Swapping side chains on a minibinder for a PqqD family protein

The target, a PqqD family protein (or one domain of it) from unclassified Acidobacteriota: MTLGNNTIWMISPDVRSTYTEDGAVLLDIKKGVCYGLNPTAARVWGTIEGNSQGLTLESIVNAMERHFPVPRQQLAGDTAECLQKLLHMGLIQLNGHSRSSDAPPGGS

The starting design, an 83-residue minibinder: MESNFIKFRGGEFYFYVRIRLLKNGELEIKLKLIDEDGDKLEAIIREDAKNAKTEEEIFKIIDAILKEVAKEINEFKRRVRKR

Computed backbone of the complex, before any changes:
């Protein structure tokens, strides 16, 4: 699965979360399954949750850069991998906008 | 039974959380947490859900229970670090 730079990542509405001092706990209400996040994954989650309309990968990586002194390319790869895991488990979802390709013609 | 752990970098903990709606109308969470050294936390948290009729009302009770779960986890980690 390829991640587009325009893909908007959002928290699944079926997931409730809480934060610990160095991580997070997620509950998928429909599956009845609970997940533990380590500190780094919890920061990715918190970044998306703090922006309820969703974020692009670039925006998430920008937020992560403030906390991790690693090269941006490495951070972007690690963040994308984390997002893929969360997506595969159904904890986040894509807010694809099938109509965003309708750039307004001649709006000026 | 299965480990439900998502990590980006760093260490990991194994824990299980199970939610049940009891016949008396309480929501119950059982928490079991096992750290890398084998130290265990077990806790049971219950909240009255008898009068919760909408999905939104149930979610608020679940959120309150999850906040208590987080407190239990924080206290557990603090205690095991004191050794």
């Amino acid at each position: 699965m390829t991640l587009g730079n325009n893909t908007i990542w959002m928290i699944s509405p079926d997931v409730r979360s809480t934060y610990t001092e160095d991580g997070a706990v997620l509950l998928d209400i429909k599956k009845g399954v609970c997940y533990g996040l380590n500190p780094t994954a919890a920061r990715v989650w918190g970044t998306i949750e703090g922006n309820s309309q969703g974020l692009t990968l670039e925006s998430i990586v920008n937020a992560m850069e403030r906390h991790f002194p690693v090269p941006r390319q490495q951070l972007a790869g690690d963040t994308a991998e984390c997002l893929q895991k969360l997506l595969h488990m159904g904890l986040i979802q894509l807010n694809g906008h099938s109509r965003s390709s309708d750039a307004p013609p001649g709006g000026s | 039974m299965e480990s439900n752990f998502i990590k980006f970098r760093g260490g990991e903990f194994y824990f299980y959380v199970r939610i049940r709606l009891l016949k008396n109308g309480e929501l119950e969470i059982k928490l079991k947490l096992i750290d890398e050294d084998g130290d265990k936390l077990e806790a049971i948290i219950r909240e009255d859900a008898k009068n919760a009729k909408t999905e939104e009302e149930i979610f608020k009770i679940i959120d309150a229970i999850l906040k208590e779960v987080a407190k239990e986890i924080n206290e557990f980690k603090r205690r095991v670090r004191k050794r």

The site spans target strands around Arg16–Thr20, Val25–Leu27 and Gly32–Leu37, an acidic loop at Glu21 and Asp22, and a pocket lined by the helical residues Ala41, Cys82, Leu86 and Met89. The binder initially meets it with an N-terminal loop, its first strand and a helix. All structures and outcomes come from comparing computed models, and none is measured. Each variant is built on the best design so far and compared with it.

1. Binder Phe8 packs against target Ala41, Val44, Cys82 and their neighbours, and its backbone hydrogen-bonds to Asn38. What does Phe8Leu do? Predicted affinity hardly moves, and the swap is dropped. Leucine keeps only Ala41, and binder Asn4 and Phe5 also lose contacts, so this loop arrangement may contribute little.

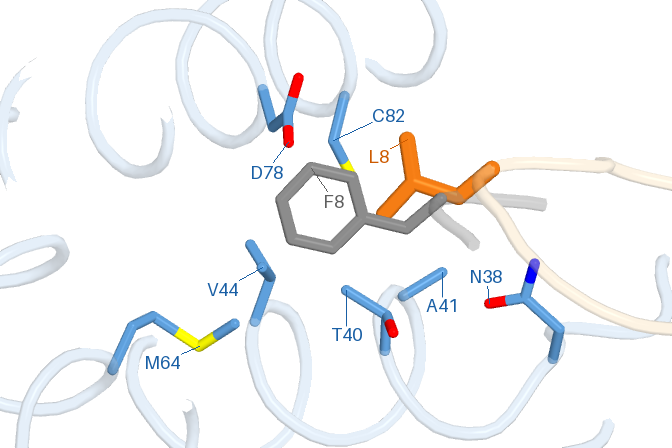
Phe8Leu near target Asn38, Ala41 and Cys82, with the old side chain gray, the new one orange and target residues blue. Only one of the repeated predictions is pictured each time, with dashes for its possible hydrogen bonds; only those that persist from model to model count as bonds in the text.

2. How does Phe59Leu fare, at a helix position resting on target Ile29? Predicted affinity rises, and the swap is carried forward. Leucine reaches target Arg16 as well, and binder Phe15 gains target Cys34, although a few contacts go, including the salt bridge from binder Arg81 to target Asp22. The smaller side chain may let the helix seat better.

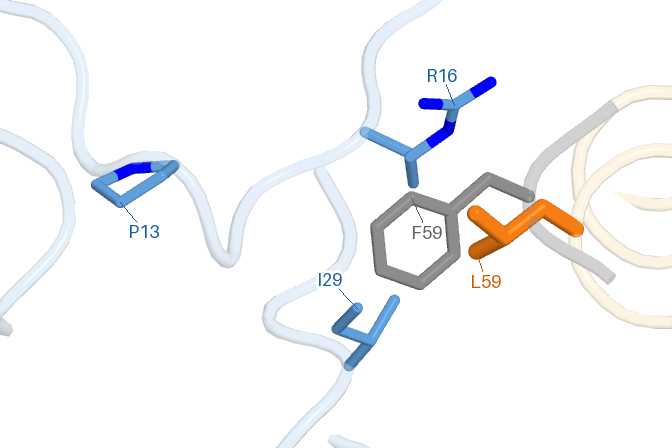
Phe59Leu beside target Pro13, Arg16 and Ile29.

3. Binder Val17 packs on target Cys34, and Val69 on target Val25. What comes of Val17Ala + Val69Thr? The variant outperforms in silico, and both swaps are kept. Ala17 makes a backbone hydrogen bond with Cys34, while Thr69 only grazes Val25. Less bulk may let the two proteins' strands pair more closely, but neither swap is tested alone. By now binder Ile6 and Phe8 have no stable hold on the target, and Glu12 and Phe13 occupy the pocket.

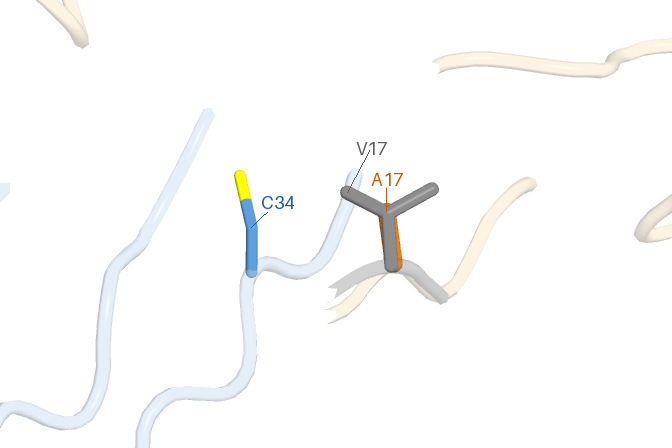
Val17Ala next to target Cys34.

4. What happens with Gly10Tyr, at a loop residue that just brushes target Asn38? Predicted affinity falls sharply, and the model cannot place the binder reliably. The loop may need glycine's backbone freedom, or lack room for a ring.

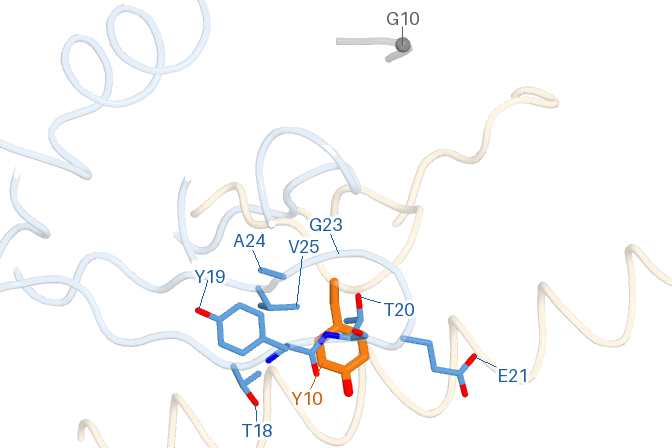
Gly10Tyr overlaid on the earlier pose, with target Thr18, Thr20 and Val25.

5. Binder Ile6 has no lasting target contact, and Ala70 lightly touches target Thr18–Thr20 and Val25. How does Ile6Leu + Ala70Gly compare? Predicted affinity is lower. Leu6 stays clear of the target, Gly70 skims only Thr20 and Val25, and binder Ile73 loses Thr20. Glycine may loosen the helix, though the swaps' effects cannot be separated.

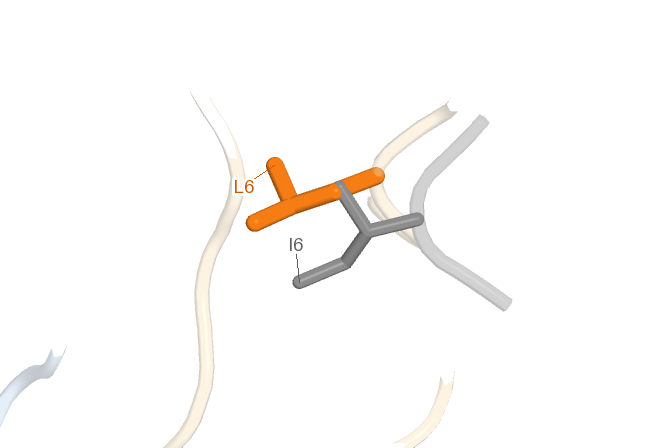
Ile6Leu, with no target residue near enough to draw.

6. Does Arg9Gln matter, at a loop position no longer in regular contact with the target? Predicted affinity is about the same, and arginine stays. Glutamine finds no partner either, though binder Tyr14 picks up target Asn38. The charge here seems dispensable.

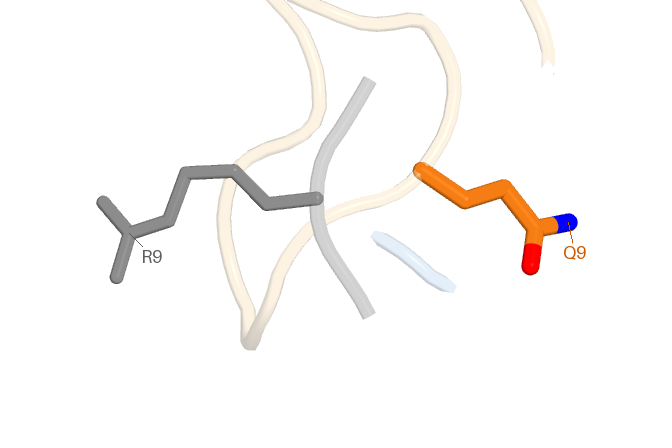
Arg9Gln, with no target residue within drawing range.

7. Binder Asn74 packs against target Thr20 and Glu21 and hydrogen-bonds to the Glu21 backbone. What follows from Asn74Asp? The variant performs comparably in silico and is not adopted. The similarly shaped aspartate retains these contacts but sits near the negative charge of Glu21. Water may screen the repulsion.

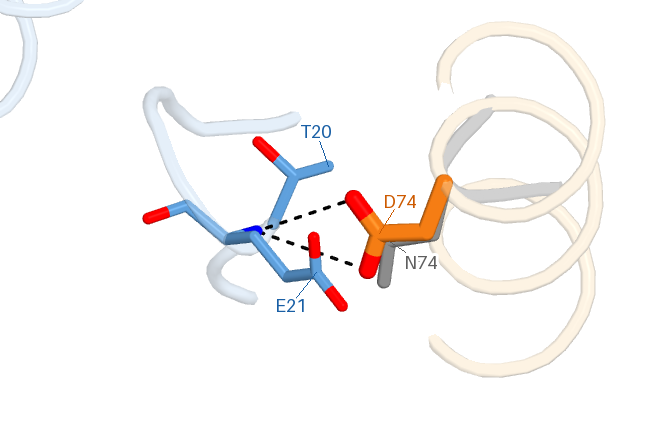
Asn74Asp beside target Thr20 and Glu21.

8. What about Glu47Arg + Asn74Asp, which combines that swap with one on the binder's third strand, where Glu47 does not engage the target? This variant is less likely to bind, by the model. The pose shifts, although Asp74 keeps its contacts and Arg47 makes no stable ones. Since Asn74Asp alone is neutral, the charge reversal at 47 or the combination is probably responsible, for reasons the contacts do not reveal.

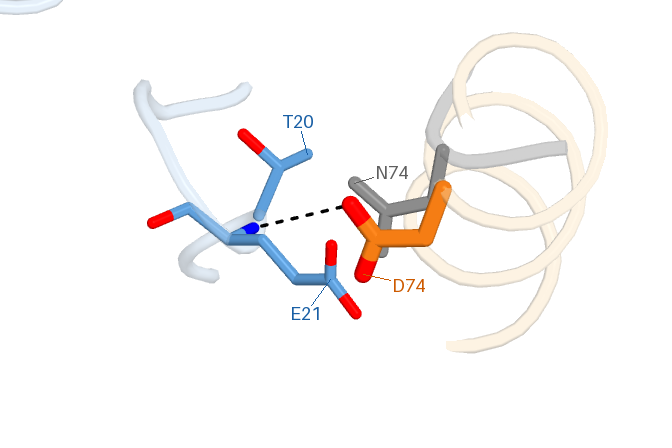
Asn74Asp in the double variant, with target Thr20 and Glu21.

9. Binder Ala70 faces target Thr18–Thr20 and Val25 with only slight contact. What is the effect of Ala70Leu? It underperforms badly in silico, with no dependable pose. The gap is probably too shallow for leucine. Together with the earlier glycine variant, this suggests that alanine suits the spot, being small yet helix-forming.

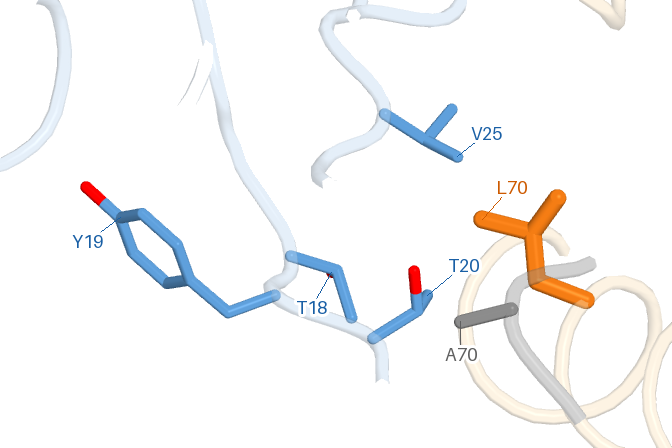
Ala70Leu facing target Thr18, Tyr19, Thr20 and Val25.

10. With neither loop residue now settled on the target, what does Ile6Leu + Phe8Leu do? Predicted affinity is essentially unchanged, and neither swap is kept. Leu6 packs against target Thr40, Val44, Met64 and Thr79, and Leu8 against target Glu81 and Lys85. Ordering a loose loop may cost as much as these contacts return.

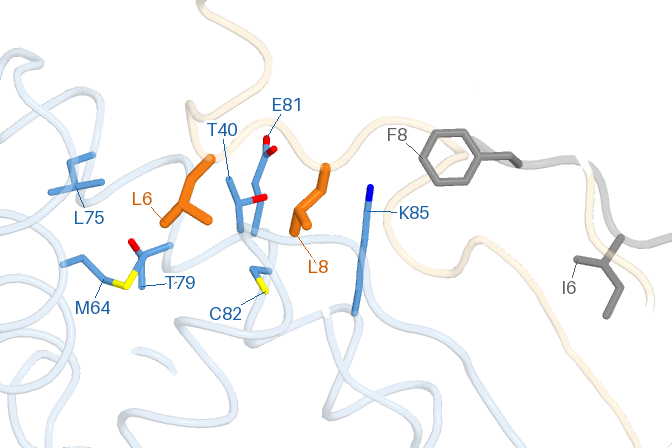
Ile6Leu + Phe8Leu near target Thr40, Met64, Glu81 and Lys85, with the old binder overlaid on the new pose.

11. Binder Phe15 covers target Val25 and Cys34–Gly36, and Ile19 rests on target Leu27 and Gly32, each also pairing through its backbone. How does Phe15Gln + Ile19Val fare? Predicted affinity falls. Val19 preserves its contacts, whereas Gln15 only skims the strand and loses the backbone bond to Gly36. A polar side chain on this hydrophobic patch is the likelier cause, though it is not isolated.

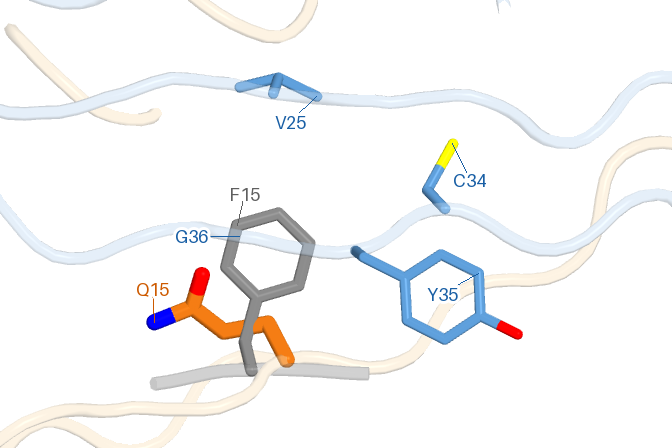
Phe15Gln over target Val25, Cys34, Tyr35 and Gly36.

12. Binder Ile62 lies against target Arg16, Leu27 and Ile29, while Asp63 forms a salt bridge with Arg16. What results from Ile62Met + Asp63Glu? The variant is about as likely to bind, by the model, and is set aside. Met62 gives up Arg16, but Glu63 packs on it and keeps the bridge. Binder Arg18 gains target Lys31 and Val33, while Ile19 and Leu59 lose packing, so the changes may cancel.

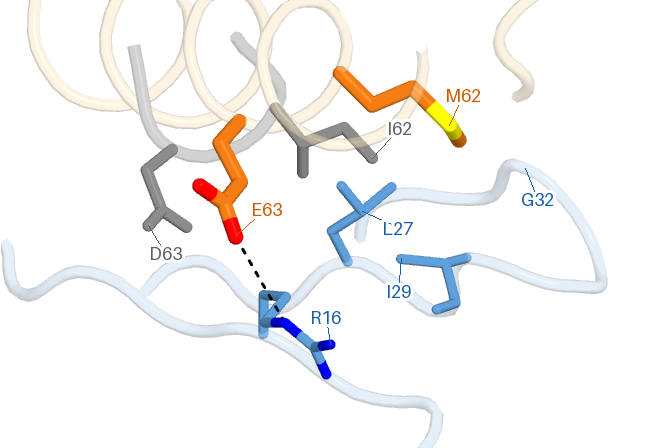
Ile62Met + Asp63Glu near target Arg16, Leu27 and Ile29.

13. Binder Glu12 pairs with the backbone of target Asn38, packs on Ala41 and Cys82, and forms a salt bridge with Lys85. Phe13 sits among target Tyr35, Leu37, Leu86, Met89 and Leu91. What does Glu12Asp + Phe13Val do? Predicted affinity is far lower, and no convincing complex forms. Aspartate may fall short of Lys85 and valine may underfill the pocket, and either could account for the loss.

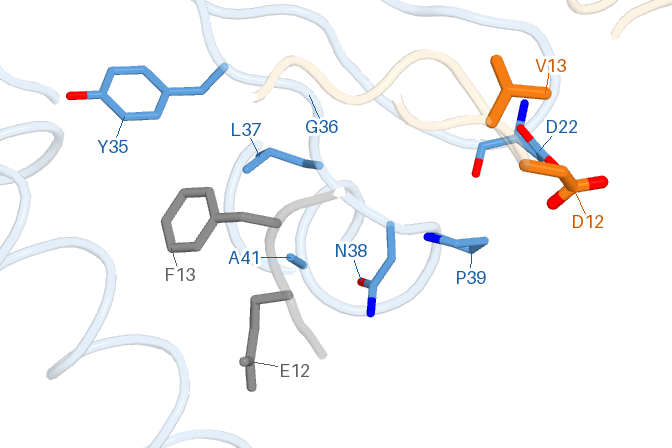
Glu12Asp + Phe13Val overlaid on the earlier pose, with target Tyr35, Leu37, Asn38 and Ala41.

14. What about Ile19Leu, where isoleucine touches target Leu27 and pairs with Gly32? Predicted affinity holds level, and isoleucine stays. Leucine makes the same contacts, as valine did, so the exact branching seems unimportant.

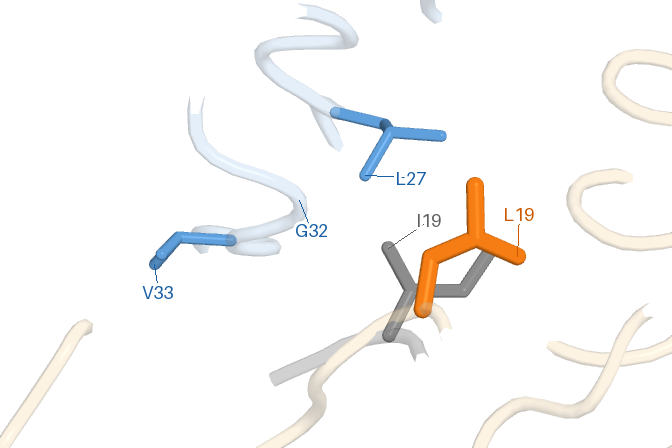
Ile19Leu beside target Leu27, Gly32 and Val33.

15. Binder Glu12 links target Asn38 and Lys85, and Leu66 packs on target Arg16–Thr18 and Leu27. How does Glu12Met + Leu66Asp turn out? The variant is much less likely to bind, by the model, and its placement is uncertain. Methionine cannot form the salt bridge, and aspartate would bury a charge against Leu27. Either or both may be at fault.

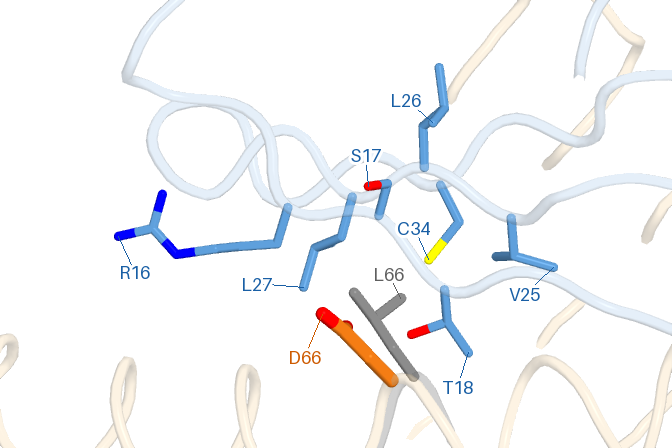
Leu66Asp near target Arg16, Thr18 and Leu27.

16. What does Leu59Pro do to a helix residue that leans on target Arg16? Predicted affinity drops steeply. Proline scarcely reaches Arg16, and binder Phe15 loses target Val25. Lacking a backbone amide hydrogen, proline probably distorts the helix.

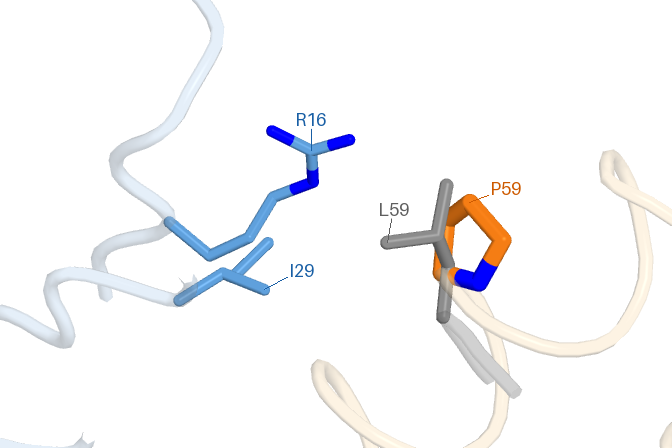
Leu59Pro beside target Arg16 and Ile29.

17. Binder Phe15 lies over target Val25 and Cys34–Gly36, and Asp63 pairs with target Arg16. What comes of Phe15Trp + Asp63Trp? It heavily underperforms in silico, leaving no trustworthy pose. The larger ring at 15 may crowd the paired strands, and tryptophan at 63 removes the charge pairing. Their shares are unknown.

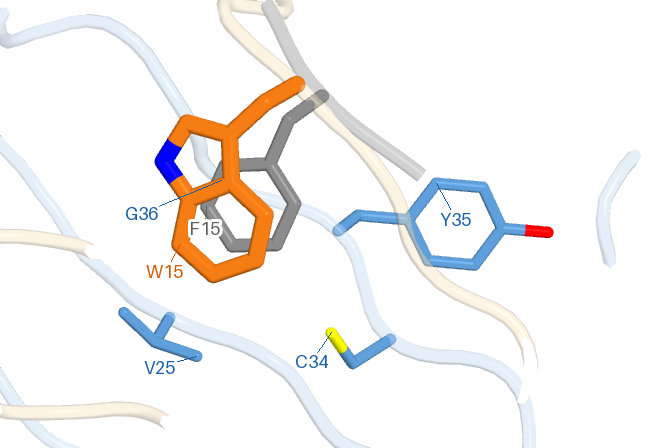
Phe15Trp over target Val25, Cys34, Tyr35 and Gly36.

18. Binder Ile73 packs against target Thr20. How does Ile73Gln compare? Predicted affinity is much lower, and the model settles on no clear pose. This modest contact hardly explains such a loss, so isoleucine may also support the binder's own packing.

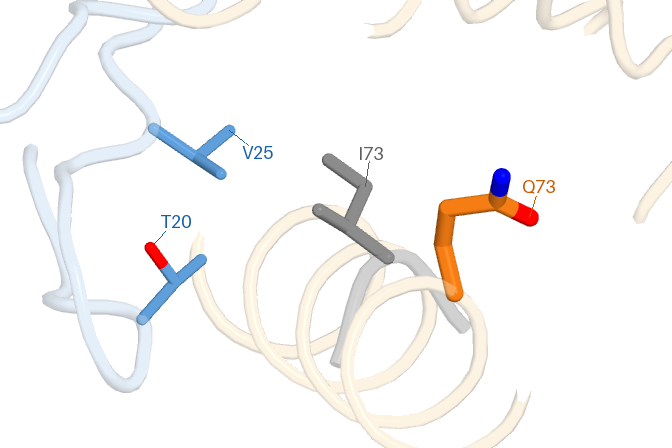
Ile73Gln overlaid on the earlier pose, with target Thr20 and Val25.

The best design overall is variant 3, which carries Phe59Leu + Val17Ala + Val69Thr. Its interface is confidently modelled, and its predicted affinity is far higher than that of the starting design.

Its sequence: MESNFIKFRGGEFYFYARIRLLKNGELEIKLKLIDEDGDKLEAIIREDAKNAKTEEEILKIIDAILKETAKEINEFKRRVRKR

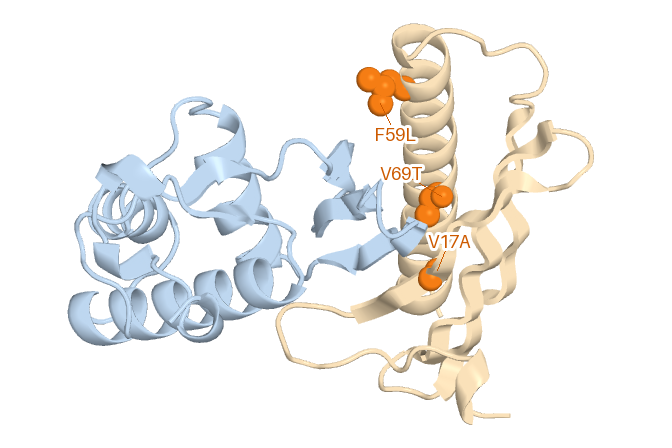
The final complex, with the target pale blue, the binder pale orange and side chains that differ from the start as orange spheres.

For this target, the predictions favor a binder strand that pairs with target Gly32, Cys34 and Gly36, entered through a loop with glycine at 10. Along it, they favor Glu12 reaching target Lys85, Phe13 filling the hydrophobic pocket, Phe15 covering target Val25, a small residue at 17 and an aliphatic one at 19. The evidence for 12, 13, 15 and 17 comes from paired swaps.

On the binder helix, they favor leucine at 59, hydrophobic side chains at 62, 66 and 73, an acid at 63 for target Arg16, and alanine at 70. Lys77 and Arg78 complement target Asp22 and Glu21 in the model, though neither is varied. The predictions argue against bulk at 10 or 70, proline at 59 and glutamine at 73, and more tentatively against polar residues at 15 or 66. Extra contacts from the N-terminal loop bring no predicted gain.